Design review of a minibinder against an Aeromicrobium flavodoxin domain-containing protein

The site on this flavodoxin domain-containing protein from Aeromicrobium posed a problem of mixed chemistry. A helix rich in exposed valines, with a glutamate among them, lay beside loops bearing tyrosines, arginines and a histidine. A binder had to cover the nonpolar surface while leaving the charged groups with partners or access to water.

The target sequence was: MRSLVVAAASRHGSTAEIADRLAADLAGTLGDPWTVTRVGLTDPRRLIEADAVVLGSAVYYGRWMRSATHALDHLREEPPDHLWIFSTGPVSDSEDENARTISADAMADLGEEDEVDEHRVFGGRLDDAQLSFVERVVVRAVGATPGDHRRWDDVDAWARQIADELQRA

The starting design, a helical minibinder of 82 residues, was: SLIDSLEFMFSFHPDPAKVAKAMIIAFEAQLALMKEAGDKSPASKARVKKYKAIVKYLKKEVKADAKGKPFDPEKFLKWAAQ

Nothing was measured in a laboratory, and every structure and effect described here was a computed prediction. Each step was compared with the baseline, meaning the best design up to that point.

The first step was E7Y, in the binder's first helix, and predicted binding went up. Glu7 had formed a salt bridge with the target's Arg11, whereas Tyr7 lay against both Arg11 and Tyr60. An aromatic ring spanning two loop residues may have been worth more than an exposed ion pair. The target's Tyr61 also gained a backbone-to-backbone hydrogen bond with binder Phe10, a contact with Pro16 and a hydrogen bond with Glu74. E7Y entered the baseline.

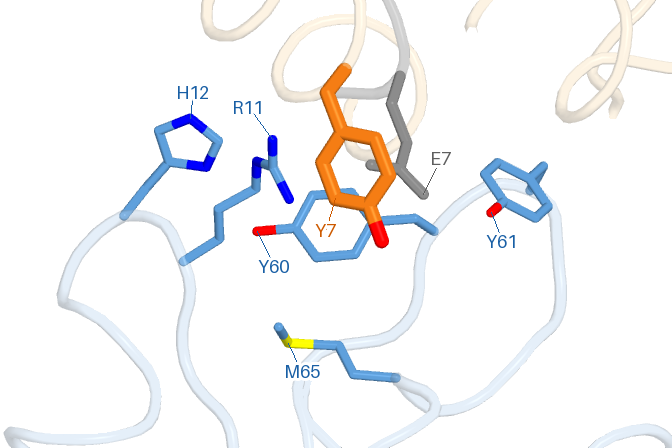
E7Y is shown near target Arg11, Tyr60 and Tyr61, with the old side chain in gray, the new one in orange and target residues in blue. The close-ups each come from a single predicted structure, whose polar contacts are dashed; some don't hold up in repeat predictions, and the text doesn't count them.

Predicted binding by the F12W variant resembled that of the baseline. Phe12, in the first helix, had touched the target's Leu126, Glu135, Val138 and Val139. Tryptophan kept these neighbors and reached Leu131, while binder Phe8 lost its contact with Glu135. The larger ring apparently fitted without net benefit, and it was not kept.

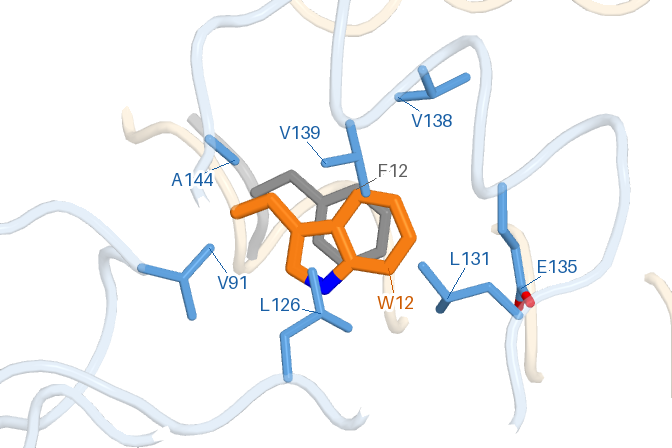
F12W is shown among target Leu126, Leu131, Glu135, Val138 and Val139.

The A29S variant was expected to bind on par with the baseline. In the binder's second helix, alanine and serine both rested against the target's Phe133, and the added hydroxyl found no new partner across the interface. Ala29 stayed.

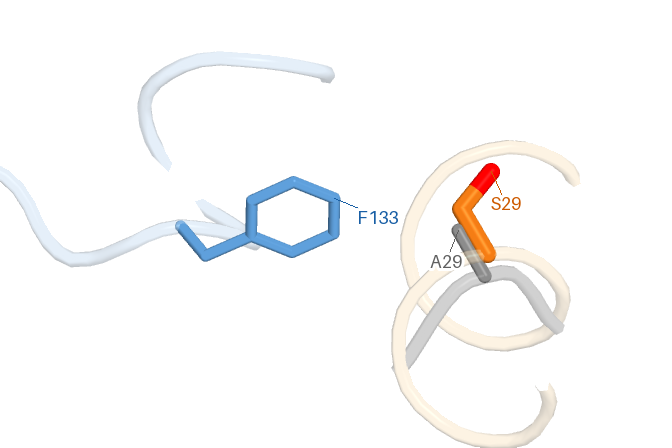
A29S is shown beside target Phe133.

With F10M/K18R, predicted binding fell sharply. Binder Phe10 had held the target's Tyr61 through both packing and a backbone hydrogen bond, while Lys18, in the second helix, had touched target Val142. The variant could not be placed reliably on the target, so there were no new contacts to interpret, and this step alone could not assign the loss to either replacement. The pair was dropped.

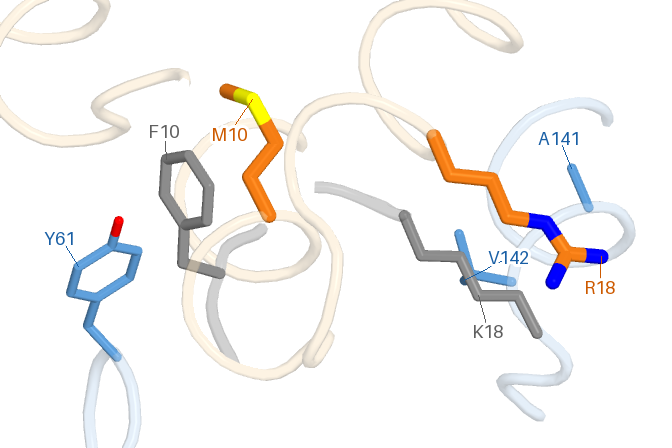
F10M/K18R is shown with target Tyr61, Ala141 and Val142.

Modelled binding with K18R alone matched that of the baseline. Arginine preserved the contact with target Val142 and added a hydrogen bond to its backbone, with no evident reward, so Lys18 remained. This tolerance pointed to F10M as the likely cause of the preceding loss, perhaps because flexible methionine could not stand in for a flat ring against Tyr61.

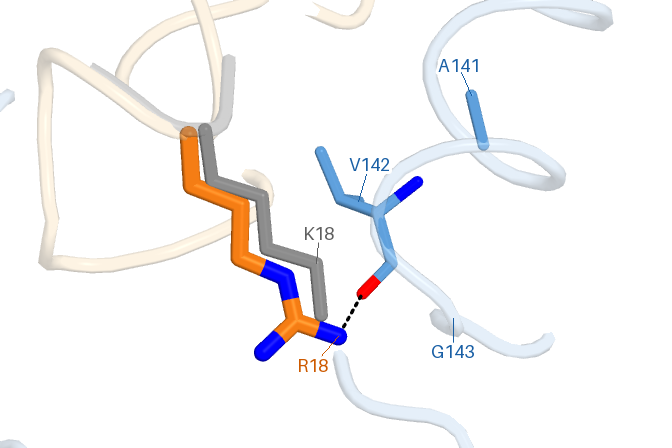
K18R is shown near target Ala141, Val142 and Gly143.

The A22Y/L33E variant was expected to bind far more strongly than the baseline. Both positions lay in the second helix. Ala22 had reached only the target's Val138, but Tyr22 extended over Val138, Ala141 and Val142, while Glu33 touched target Phe133 as leucine had. Elsewhere, binder Ser11 gained target Pro90, and binder Pro14 met Arg100 and Ser103. Binder Phe8 and Phe12 parted from Glu135, and Lys18 from Val142. Broader coverage of the nonpolar helix by tyrosine was a plausible explanation, although neither replacement was tried alone. Both joined E7Y in the baseline.

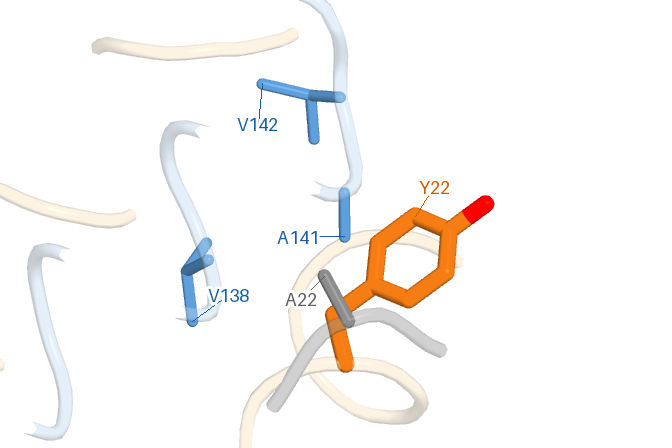
A22Y is shown against target Val138, Ala141 and Val142.

For F10Y, computed binding went down steeply. The baseline's Phe10 had packed against target Tyr61 and bonded to its backbone, but the variant had no dependable bound arrangement. Since tyrosine added only a hydroxyl, the tip of the ring may have had no room or no partner for a polar group. Phe10 was retained.

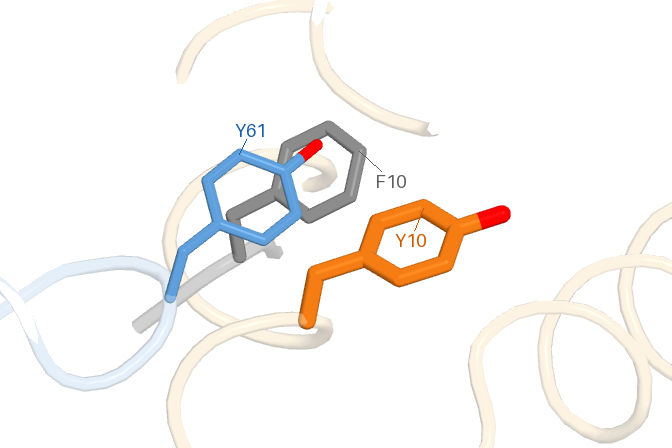
F10Y is shown beside target Tyr61.

Predicted binding by the Y22M variant trailed that of the baseline. Methionine touched the same target residues as tyrosine, namely Val138, Ala141 and Val142, so the contacts did not explain the decline. A broad, rigid ring may have covered them better than a flexible chain. Tyr22 stayed.

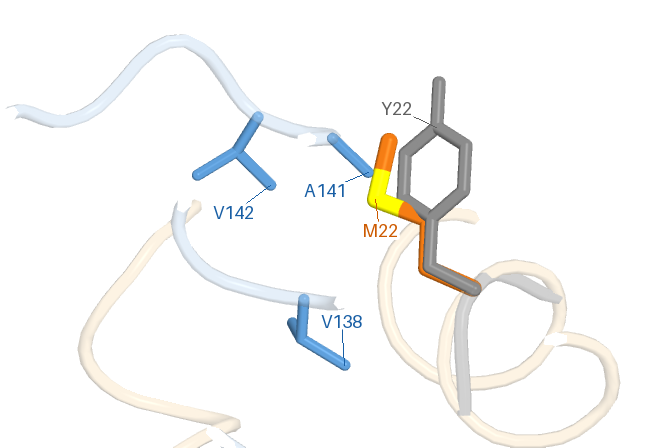
Y22M is shown against target Val138, Ala141 and Val142.

The F27D/E33R variant was expected to bind far more weakly than the baseline. Phe27, in the second helix, had rested on the target's Val134, which Asp27 only grazed, while Arg33 kept the contact with target Phe133. The first helix also changed partners. Binder Asp4 lost its salt bridge to Arg11 and its backbone hydrogen bond to His12 and met Met65 instead, Tyr7 moved from Arg11 to Arg63, and Ser1 gained a backbone hydrogen bond to Arg11. Putting a charge in place of a ring beside valine may have unsettled the fit, but the two replacements were not separated. Neither was kept.

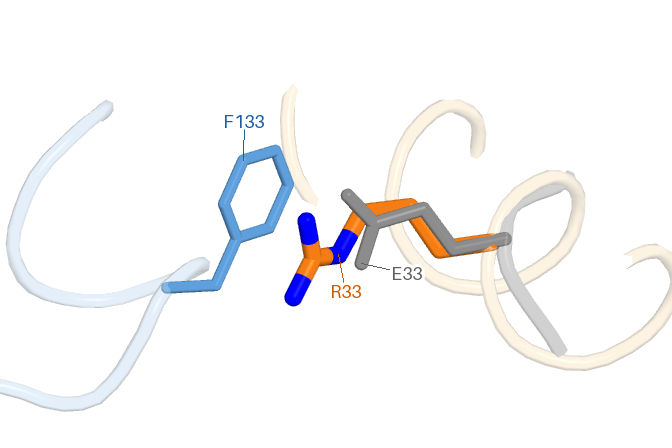
E33R is shown near target Phe133, with the old binder laid onto the new pose.

With F12L, predicted binding stayed put. Leucine kept the target's Val138 and Val139 and exchanged Leu126 for Val91. Binder Ser5 and Phe8 gained packing against Glu135, and Phe8 also reached Leu131. A smaller hydrophobic side chain seemed sufficient when its neighbors adjusted, but the baseline was unchanged.

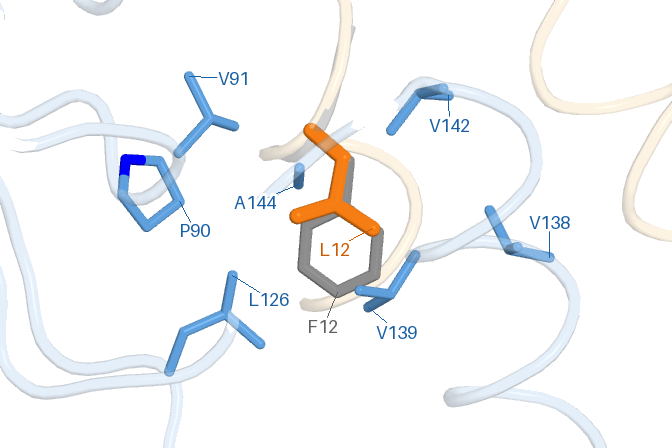
F12L is shown among target Val91, Leu126, Val138 and Val139.

Modelled binding by the F27H variant fell far short of the baseline. Phe27 had covered target Val134, whereas no trustworthy complex emerged with histidine. Together with the aspartate variant, this suggested a need for nonpolar bulk that a smaller, polar ring could not supply, whether to cover the valine or to support the binder's own fold. Phe27 remained.

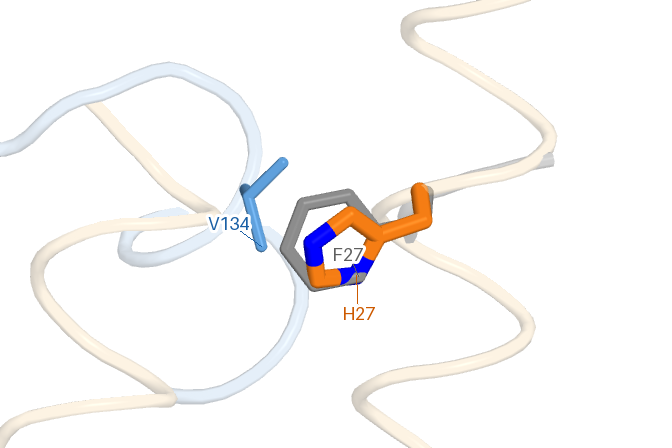
F27H is shown beside target Val134, with the variant laid onto the earlier design's pose.

The F8R/F12Y variant was predicted to show much weaker binding than the baseline. In the first helix, Phe8 had touched the target's His12 and Leu126. Arg8 kept His12, lost Leu126 and formed a salt bridge with Glu135. Binder Tyr12 held Leu126 and Val139 but lost Val138. Binder Ser5 gained packing against Glu135, and Glu33 left target Phe133. Either the new charge or a hydroxyl among nonpolar residues could have been costly, and the pair was set aside.

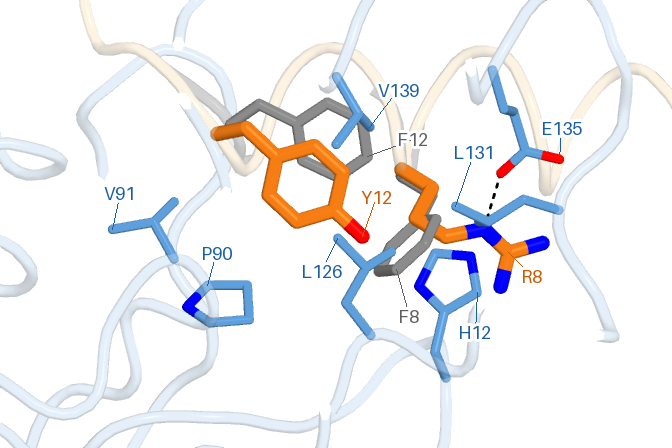
F8R/F12Y is shown with target His12, Leu126, Glu135 and Val139.

For F12M, computed binding held level. Methionine kept the target's Leu126 and Val139, gave up Val138 and added Pro90, Val91 and Val142. Binder Ser5 and Phe8 gained the same contacts as with leucine, while Tyr22 lost Val138. The nonpolar packing appeared to be redistributed without improving, and Phe12 stayed.

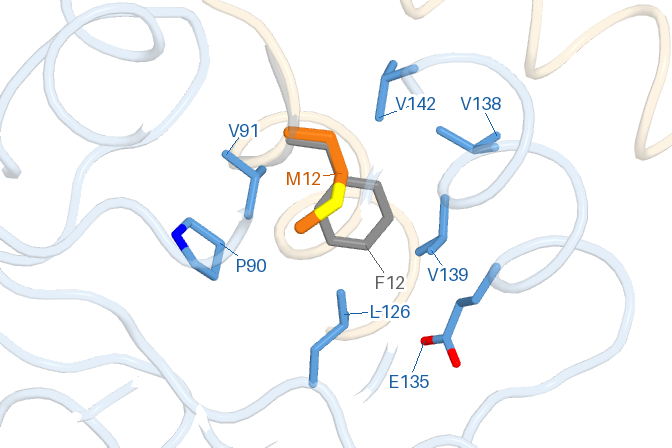
F12M is shown among target Pro90, Val91, Leu126, Val139 and Val142.

Predicted binding by the F8R/S44A variant was close to that of the baseline. Here Arg8 preserved both of phenylalanine's target contacts, His12 and Leu126, and added packing and a salt bridge with Glu135, against which binder Ser5 also settled. Position 44, in the third helix, had no consistent target contact before or after. Arginine could therefore be accommodated, which suggested that the F8R/F12Y loss arose from Tyr12 or from the combination. Neither replacement was carried forward.

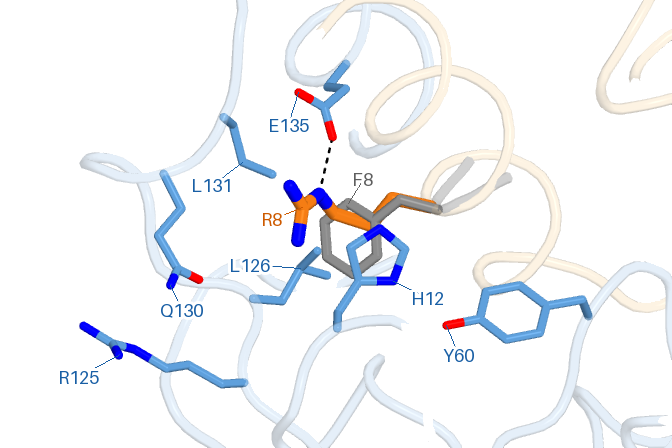
F8R is shown near target His12, Leu126 and Glu135.

The Y22D variant was expected to bind far less well than the baseline. Tyr22 had covered the target's Val138, Ala141 and Val142, but with aspartate the binder's placement became uncertain. A short, charged side chain would presumably cover little of that patch and pay to shed water beside it. Tyr22 was kept.

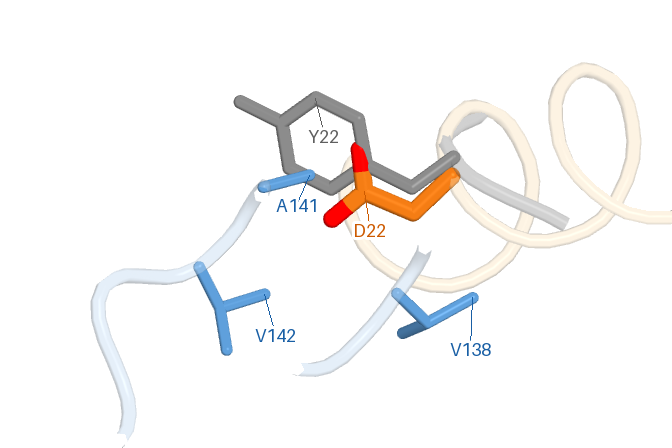
Y22D is shown with target Val138, Ala141 and Val142, with the variant laid onto the earlier design's pose.

The best design overall carried E7Y/A22Y/L33E and had a confidently modelled interface, with predicted binding far above that of the start. Its sequence was: SLIDSLYFMFSFHPDPAKVAKYMIIAFEAQLAEMKEAGDKSPASKARVKKYKAIVKYLKKEVKADAKGKPFDPEKFLKWAAQ

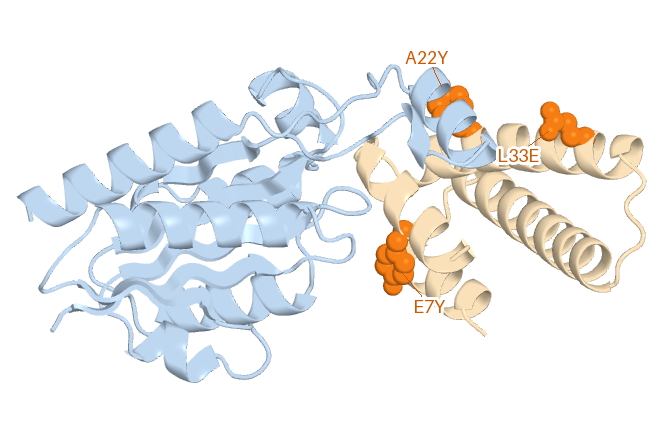
The whole final complex is shown with the target in pale blue, the binder in pale orange and the E7Y/A22Y/L33E side chains as orange spheres.

The predictions favored a binder that brought aromatic side chains to both the target's loops and its valine-rich helix. At the loops, they favored Tyr7 against target Arg11 and Tyr60, and Phe10 against Tyr61. Along the helix, they favored Tyr22 over Val138, Ala141 and Val142, and Phe27 on Val134. Binder position 12 accepted hydrophobic side chains of varied shape, with phenylalanine, tryptophan, leucine and methionine about equal. Serine at 29 and arginine at 18 were tolerated, as was arginine at 8 with Phe12 in place, but the arginines' new polar bonds brought no predicted gain. The changes to avoid were tyrosine and probably methionine at 10, methionine and especially aspartate at 22, polar side chains at 27, and tyrosine at 12, at least alongside Arg8.